# Antibody variants against a cyanobacterial PIN domain protein

The target is a PIN domain-containing protein from Cyanophyceae: MLDTHTFIWYSEGLPNLPNPIRIAIEDADQAYVSIVSLWEIAIKVSLGKLALQADYTTLESGLLSARLTLLPISFDDTVGVISLPSHHRDPFDRILVAQAINLNCPLVSRDSILDAYPVQRSWV

The starting antibody Fv, numbered sequentially along each chain: VH: EVQLVQSGAEVKKPGSSVKVSCKASGGSFRHYSISWVRQAPGQGLEWMGGIVPTTGKWNYAQKFQGRVTITADESTSTAYMELSSLRSEDTAVYYCAREDQYEEVIDSWGQGTLVTVSS VL: NFMLTQPHSVSESPGKTVTISCTRSSGSIGSSDVYWYQQRPGSAPTTVIYRNDERFSGVPDRFSGSIDSSSNSASLTISGLKTEDEADYYCQSWSWSTFEDVFGGGTKLTVL

Here is the predicted structure of the unmutated complex.
């Protein structure tokens, strides 16, 4: 599962994403992006904190074309957030961690603060 | 190596306006936002607002709503901050800062512009 | 909206370690990433730490950032202090309630 920054870097072809990570995402049997990441992006775009090269309204079709699976938030994901340690309180990160745990998949993220959670963080 | 070059120091009377410019030298504003931060003499940093030059979307601190206008011209790689209804408390050094939108990090600061408001 | 409270000043000897705290008054420190800036006298600020614990390009690895949920605070730690580290240090975080950047009051670091 990609965190929000990894998704932006991957979808926009940015050099911020190391080639080994990009290849690993492309070669994965399943690669996920949470609706929470799209929500975070929408907030930043609306506040003048972020401008994508792509039109926001095309992100869903774009991620499907890139063989990414868009995940909704489930009730079980919200339950998972309650059980997380209080290492940091970013609500977007906490939901992404809970979803990755529930799916039993790695979270692809450069952010090493996530190592405090019971999730496998993937970054080379 | 982008350098942000700001307009020169200004002396203003109360009730007037000031417009400070910030030009990116050797770079562009593509993939960047521009923030304005001020510092009164002997005081800390205070965020005023920002703009994404490519979309024109802006955001102002509530304290400055109605007095501040932040604009940008992507074609000249220049951002502007205008502060109206000046008072002595607005005496400060005004900085522009460029934030990389993909890394969410300020990678460059302008040299600062001293605005002195005196009667 | 919240405040970020920093000590007004800290001092330590060359070669020692100093920690500068940044305590959030309301809401969780972890709600937004914490940033750290260095400002030498007469100069513009420069970025030291971004997104809690990432060092900006050219910043020595003796600078580190951390978050402590139990004290609702962030910290900038500088080990192996050098006289060149003498500066003002500001923390900064984003407010989701007002959609504004909030700076701490600043800490003057003196290296004796």
């Amino acid at each position: 599962m990609l965190d929000t920054h990894t998704f932006i870097w991957y979808s926009e072809g940015l050099p911020n994403l190391p080639n080994p990570i990009r290849i690993a995402i492309e070669d994965a049997d399943q690669a996920y992006v949470s609706i929470v990441s799209l929500w975070e992006i929408a907030i930043k775009v609306s506040l003048g904190k972020l401008a994508l090269q792509a039109d926001y309204t095309t992100l869903e079709s774009g991620l499907l074309s890139a063989r990414l699976t868009l995940l909704p938030i489930s009730f079980d994901d919200t339950v998972g957030v309650i059980s997380l340690p209080s290492h940091h309180r970013d609500p977007f990160d906490r939901i992404l961690v809970a979803q990755a745990i529930n799916l039993n998949c790695p979270l692809v993220s450069r952010d090493s603060i996530l190592d405090a959670y019971p999730v496998q963080r993937s970054w080379v | 190596e982008v350098q942000l070059v700001q307009s020169g120091a200004e002396v203003k009377k109360p009730g007037s306006s000031v417009k400070v410019s910030c030009k990116a030298s050797g770079g562009s504003f593509r993939h960047y936002s521009i923030s304005w931060v001020r510092q009164a003499p002997g005081q800390g940093l205070e965020w005023m607002g920002g703009i994404v030059p490519t979309t024109g979307k802006w955001n102002y601190a509530q304290k400055f709503q109605g007095r501040v206008t932040i604009t940008a011209d992507e074609s000249t790689s220049t951002a502007y901050m205008e502060l109206s209804s000046l008072r002595s408390e607005d005496t400060a050094v005004y900085y522009c800062a460029r934030e990389d939108q993909y890394e969410e990090v300020i990678d460059s600061w302008g040299q600062g512009t001293l605005v002195t408001v005196s009667s | 909206n919240f405040m970020l409270t920093q000590p007004h000043s800290v001092s330590e000897s060359p070669g020692k370690t100093v920690t500068i705290s940044c305590t959030r008054s309301s809401g969780s420190i972890g709600s937004s990433d914490v940033y750290w800036y260095q400002q030498r006298p007469g100069s513009a600020p420069t970025t030291v730490i971004y997104r809690n614990d990432e060092r900006f390009s050219g910043v020595p690895d003796r600078f580190s950032g951390s978050i402590d949920s139990s004290s609702n605070s962030a910290s900038l730690t500088i080990s192996g202090l050098k006289t060149e580290d003498e500066a003002d240090y500001y923390c900064q975080s984003w407010s989701w309630s007002t959609f504004e950047d909030v700076f701490g009051g600043g800490t003057k670091l003196t290296v004796l």

All structures and outcomes here are computed predictions, and none has been measured in an experiment.

## CDR-H3 and CDR-L2

True or false: the heavy Q101T mutant is expected to outperform the starting design in binding the target.

Prediction: True, it outperforms it. In CDR-H3, threonine keeps glutamine's hydrogen bond to the target's A51 backbone and rests against K49 and L50 instead of L50 and A51. Neighbouring heavy Y102 gains contact with target L50 and hydrogen bonds to the A51 and Q53 backbones, so the shorter polar side chain may let the loop settle closer. This mutant becomes the template, the best design so far, on which further edits are made.

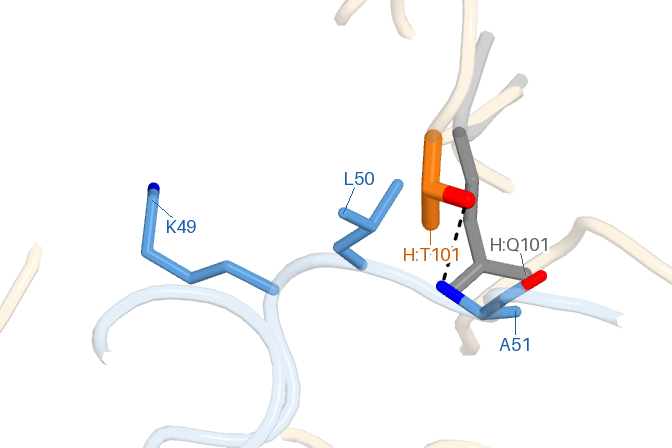
Heavy Q101T beside target K49, L50 and A51, with the old side chain gray, the new one orange and target residues blue. These views use one predicted model apiece and draw its polar contacts as dashes; a bond that most other predictions lack is treated as absent in the text.

Imagine a mutant that differs from the template only by light N52T. How does its predicted affinity compare?

Prediction: It is roughly unchanged. This CDR-L2 asparagine only grazes target R89 and I113, and threonine makes no lasting contact, so there seems little to lose. The template stays.

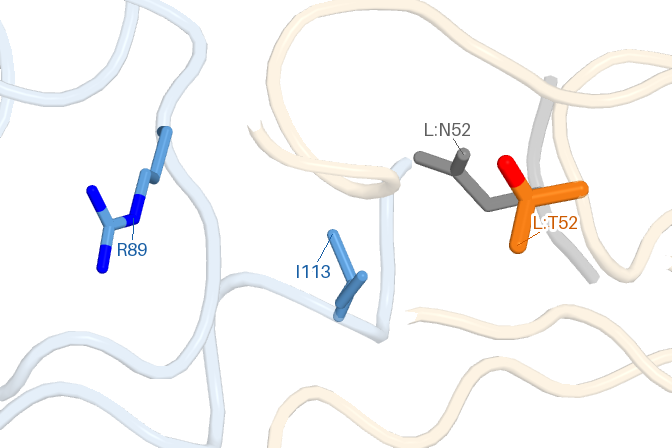
Light N52T with target R89 and I113.

## CDR-H1 and CDR-L3

Should we expect the heavy R30Y mutant to bind worse than the template?

Prediction: No, about the same. The CDR-H1 arginine brushes target A51 and Q53, whereas tyrosine lies against Q53 and hydrogen-bonds to it. The added contact brings no clear benefit, and the edit is not kept.

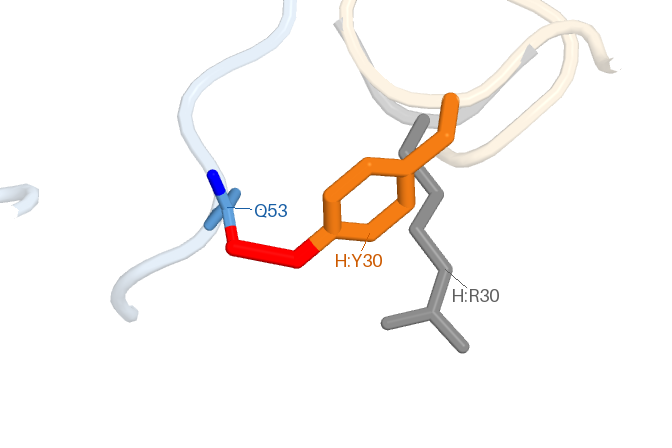
Heavy R30Y with target Q53.

Does heavy H31N undermine the template's modelled binding?

Prediction: No, it keeps pace. Histidine at this CDR-H1 position skims target A51, and asparagine skims A51 and Q53. Both are marginal to the interface, which probably explains the tie. Histidine stays.

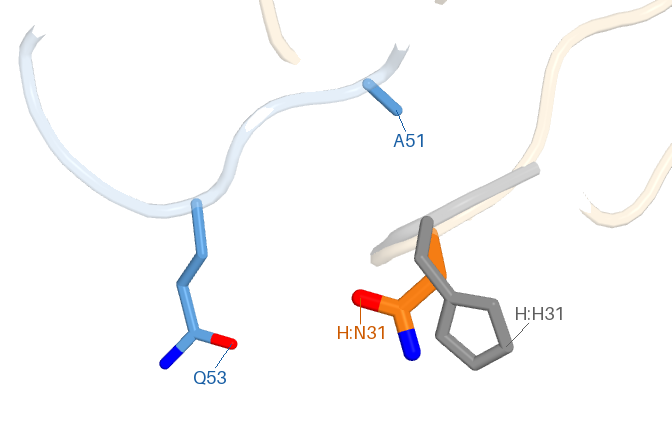
Heavy H31N with target A51 and Q53.

Could heavy R30P together with light D101E weaken the predicted interaction?

Prediction: Unlikely; the pair should strengthen it. In CDR-H1, proline sits against target Q53, which arginine hardly reaches. In CDR-L3, glutamate turns aspartate's faint contact with target K49 into a salt bridge, plausibly through its extra carbon of reach. Heavy H31 also settles against target A51, while heavy Y102 gains target L52 but loses hydrogen bonds to E12 and the A51 backbone. Neither edit can be credited alone, and both enter the template.

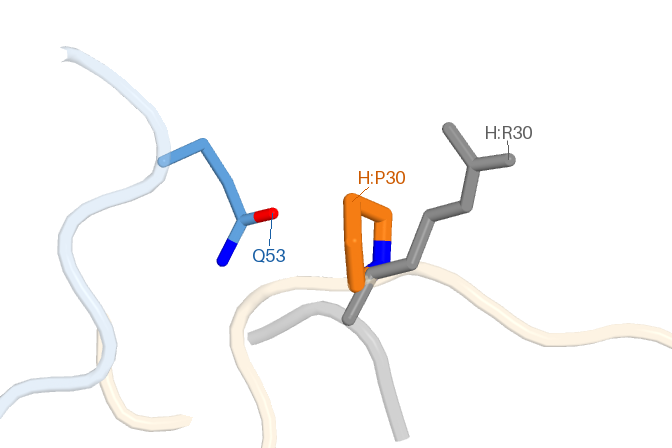
Heavy R30P with target Q53.

## The middle of CDR-H3

True or false: the heavy Y102I mutant is expected to bind better than the template.

Prediction: False, the two tie. Tyrosine touches target I8, E12, L14, L50 and L52 and forms hydrogen bonds with W9 and Q53, while isoleucine touches only W9 and L14. Among other shifts, heavy H31 leaves target A51 for E12 and L52, which may compensate. Tyrosine stays.

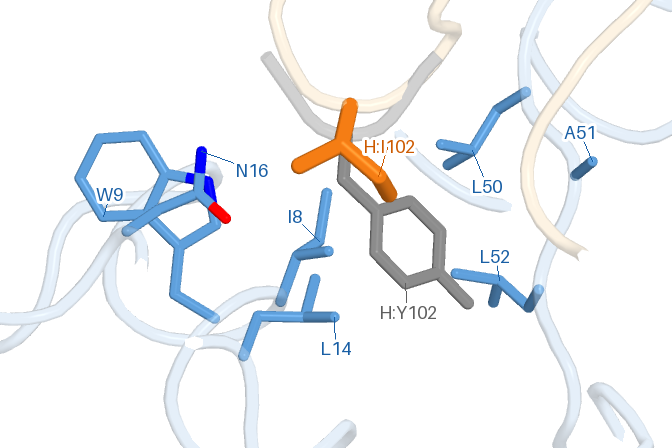
Heavy Y102I with target I8, W9, L14, N16, L50, A51 and L52.

Suppose the only edit is heavy T101V. How does the computed affinity compare with the template's?

Prediction: It is lower. Valine has nearly threonine's shape but no hydroxyl. It keeps target L50 and loses both K49 and the hydrogen bond to the A51 backbone. Heavy P30, V52 and Y102 each lose a packing contact too, although Y102 regains its bond to target E12. Glutamine and threonine both bond to A51, so satisfying that backbone probably matters here. Threonine stays.

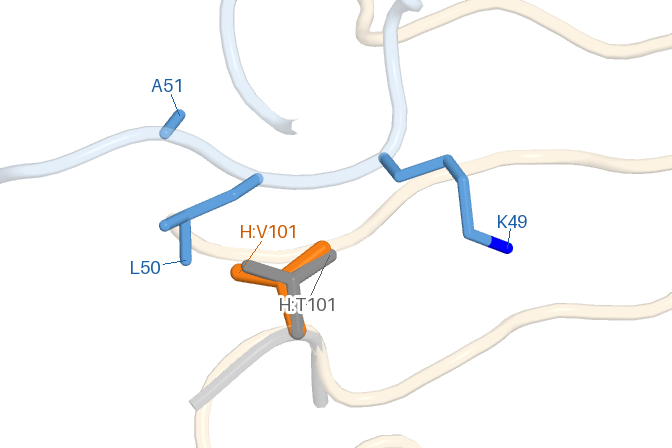
Heavy T101V with target K49, L50 and A51.

## CDR-L2 and CDR-L1

Is the light E54M mutant expected to bind worse than the template?

Prediction: No, about the same. The CDR-L2 glutamate forms a salt bridge with target R110, while methionine only brushes R110 and D111. The bridge may be worth little once the cost of drawing its charges out of water is paid. The edit is set aside.

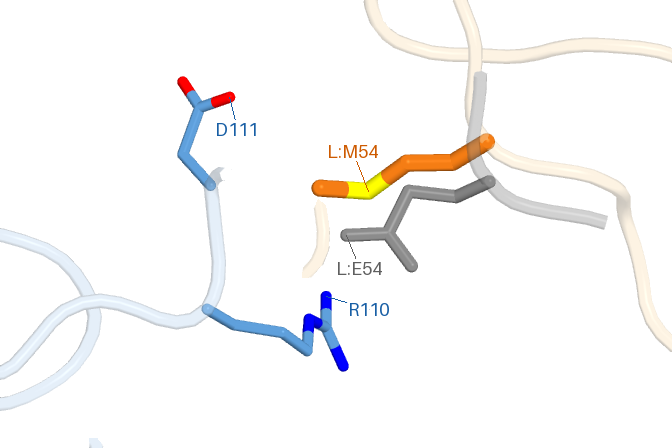
Light E54M with target R110 and D111.

Does light I29T undermine what the template is predicted to do well?

Prediction: No, it builds on it. The CDR-L1 isoleucine has no stable target contact, and threonine only just reaches target R89. However, light S28 trades its packing against R89 for a hydrogen bond from its own backbone, heavy N59 meets target L47, and heavy Y102 again bonds to the target's A51 backbone. Light R51 loses target H5. The benefit appears indirect, perhaps from a shift in how the antibody sits. The edit joins the template.

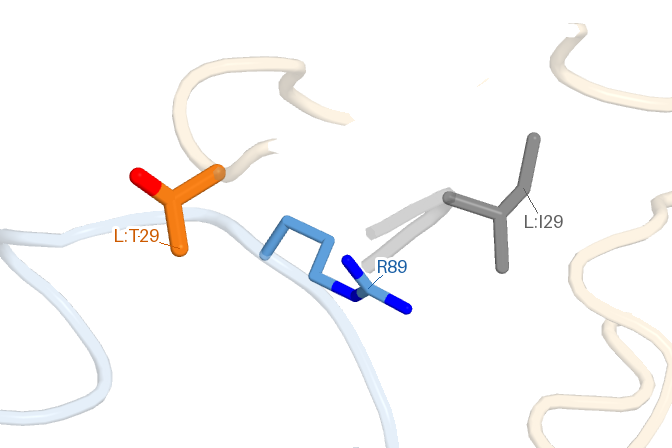
Light I29T near target R89, with the old binder laid onto the new pose.

## The heavy-chain loops

Could heavy V52A weaken the modelled interaction?

Prediction: Unlikely; it should strengthen it. Valine and alanine at this CDR-H2 position both rest on target G48 and A51. With alanine, heavy T54 and the heavy P30 backbone gain hydrogen bonds to target Q53, and light N72 gains one to target R89, while heavy Y102 loses its bond to target A51. A smaller side chain may let the surfaces approach more closely. The edit is carried forward.

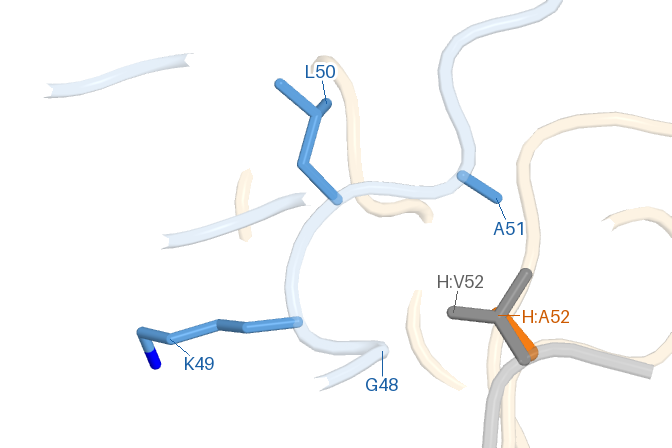
Heavy V52A with target G48, K49, L50 and A51.

True or false: the heavy Y102F mutant is predicted to outperform the template.

Prediction: False, they tie. Phenylalanine keeps the ring's packing and the main-chain hydrogen bond to target W9, and adds target A51. The hydroxyl's bond to the target's Q53 backbone disappears, as do the bonds from heavy P30 and T54 to Q53. As the isoleucine mutant also suggests, hydrophobic bulk seems sufficient here. The template is unchanged.

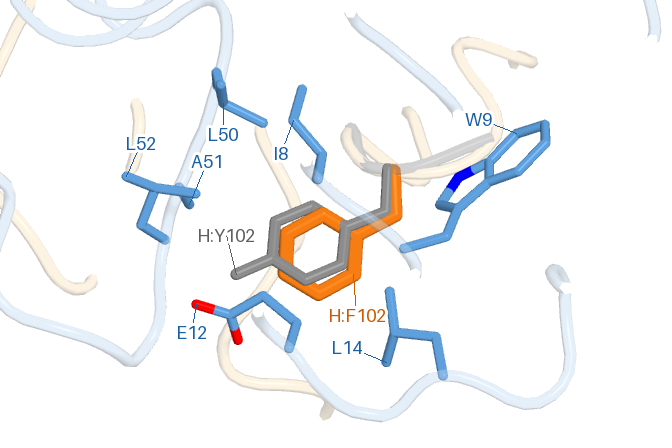
Heavy Y102F with target I8, W9, E12, L14, L50, A51 and L52.

Imagine the template with both heavy P30R and heavy H31N. How does its expected affinity compare?

Prediction: It is comparable. Both new residues hydrogen-bond to target Q53, replacing proline's contacts with Q53 and histidine's with A51. Heavy A52 loses target A51, and heavy T54 loses target Q53. The tie hints that proline is not essential to the earlier paired gain, though the asparagine clouds that comparison. Neither edit is kept.

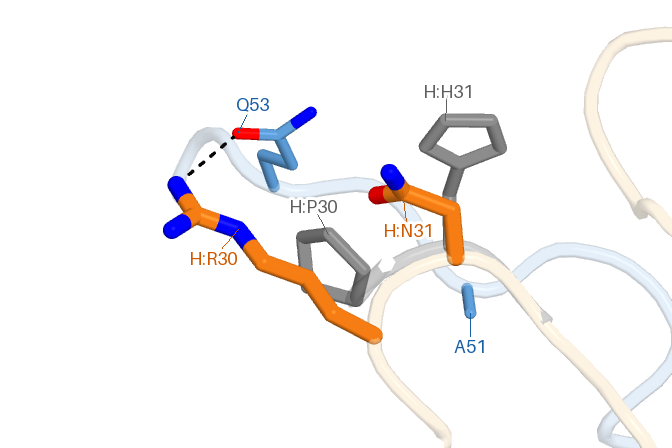
Heavy P30R and H31N with target A51 and Q53.

Should we expect the heavy T55Y mutant to bind worse than the template?

Prediction: Yes, worse. The CDR-H2 threonine touches target A51, and tyrosine extends to V45 and L52 as well. Yet heavy A52 loses target A51, and heavy T54 loses its bond to target Q53. The ring may crowd the loop, but the same losses occur in mutants that tie, so they do not fully explain the drop. Threonine stays.

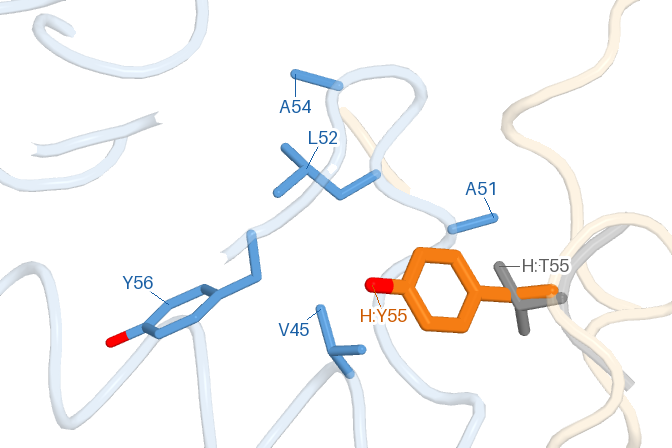
Heavy T55Y with target V45, A51, L52, A54 and Y56.

## The CDR-L1 serines

Does light S31M undermine the template's predicted binding?

Prediction: No, it keeps pace. Serine has glancing contact with target R89 and D90, and methionine with H88 and R89. The longer side chain apparently finds no pocket to fill, and it is not adopted.

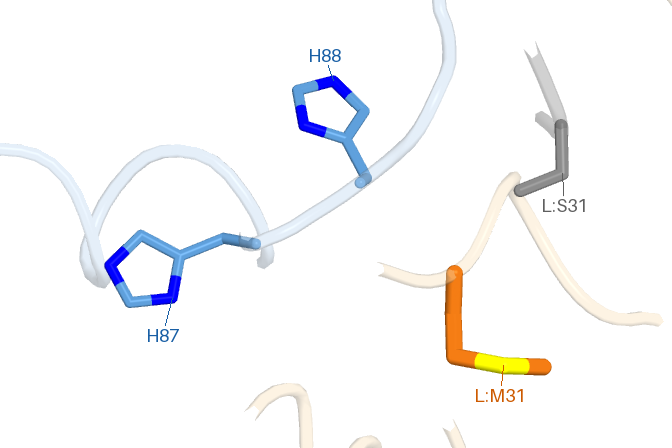
Light S31M near target H87 and H88, with the old binder laid onto the new pose.

Could light S28E weaken the computed interaction?

Prediction: Unlikely; it should stay similar. The serine's backbone hydrogen-bonds to target R89. Glutamate could in principle pair with that arginine, but it holds no consistent contact. Heavy H31 gains target Q53, possibly offsetting the loss. Serine stays.

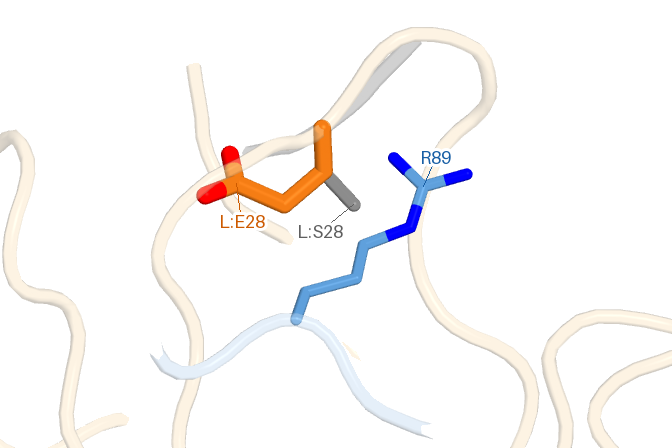
Light S28E with target R89.

## The heavy chain around target A51

True or false: the heavy Y32I mutant is expected to bind better than the template.

Prediction: False, the two tie. Either CDR-H1 side chain scarcely reaches target A51, which suggests a peripheral position. Heavy K57 gains target S46, while heavy P30 and A52 lose target Q53 and A51, respectively. The template stands.

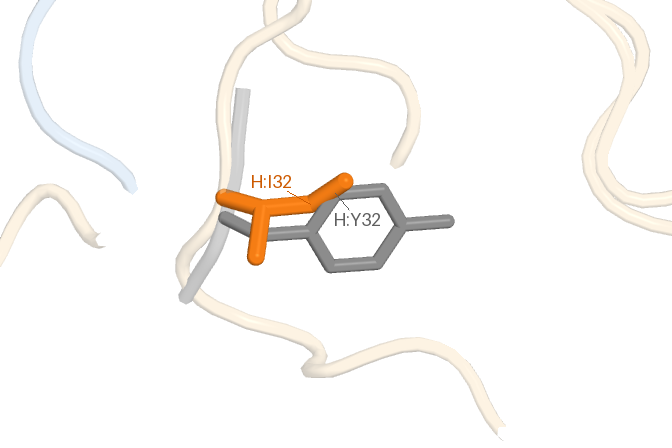
Heavy Y32I, with no target residue close enough to be drawn.

Imagine a mutant carrying both heavy T55V and heavy Y102F. How does its predicted affinity compare with the template's?

Prediction: It is far lower. Valine still touches target A51, and phenylalanine keeps the ring's packing without the bond to target Q53. Elsewhere, heavy A52 loses target A51 and light N72 loses target R89, alongside a few gains, but the contacts do not explain so large a drop. Since heavy Y102F alone ties, the likely cause is heavy T55V or the combination. Together with heavy T55Y, this suggests that position 55 prefers a small polar residue. Neither edit is kept.

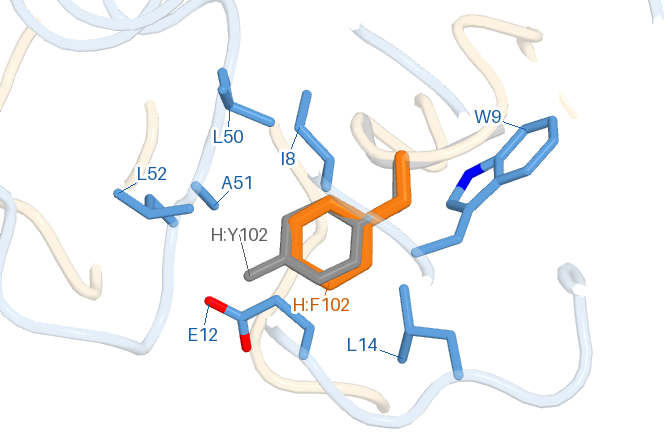
Heavy Y102F with target I8, W9, E12, L14, L50, A51 and L52.

## The whole interface

The best design overall carries heavy R30P, V52A and Q101T with light I29T and D101E, and it is predicted to bind far better than the start.

Its sequence: VH: EVQLVQSGAEVKKPGSSVKVSCKASGGSFPHYSISWVRQAPGQGLEWMGGIAPTTGKWNYAQKFQGRVTITADESTSTAYMELSSLRSEDTAVYYCAREDTYEEVIDSWGQGTLVTVSS VL: NFMLTQPHSVSESPGKTVTISCTRSSGSTGSSDVYWYQQRPGSAPTTVIYRNDERFSGVPDRFSGSIDSSSNSASLTISGLKTEDEADYYCQSWSWSTFEEVFGGGTKLTVL

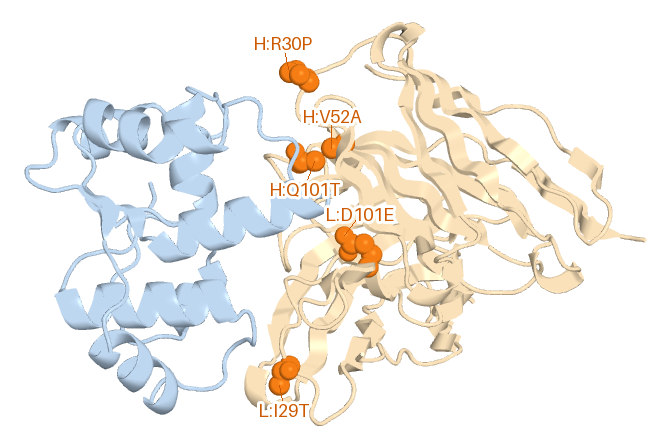
The final complex, with the target pale blue, the binder pale orange and side chains that differ from the start as orange spheres.

The predictions favor a close fit along the target's loop from G48 to Q53. That means threonine at heavy 101 to bond with the target's A51 backbone, a small side chain at heavy 52 and threonine at heavy 55. Heavy 102 suits a hydrophobic side chain near target L14, with tyrosine, phenylalanine and isoleucine faring alike. Glutamate at light 101, facing target K49, is favored together with proline at heavy 30, and threonine is preferred to isoleucine at light 29.

The modelled interface also rests on positions these mutants leave untested. Aromatic light W94, W96 and F99 cover a patch including target I43, L47 and F92, while acidic heavy E103 and E104 pair with target R110 and K44, respectively.

The predictions argue against removing the hydrogen-bonding group at heavy 101, placing tyrosine at heavy 55, or combining valine there with phenylalanine at heavy 102. They give little reason to chase extra contacts at the rim, where most edits leave predicted binding about the same.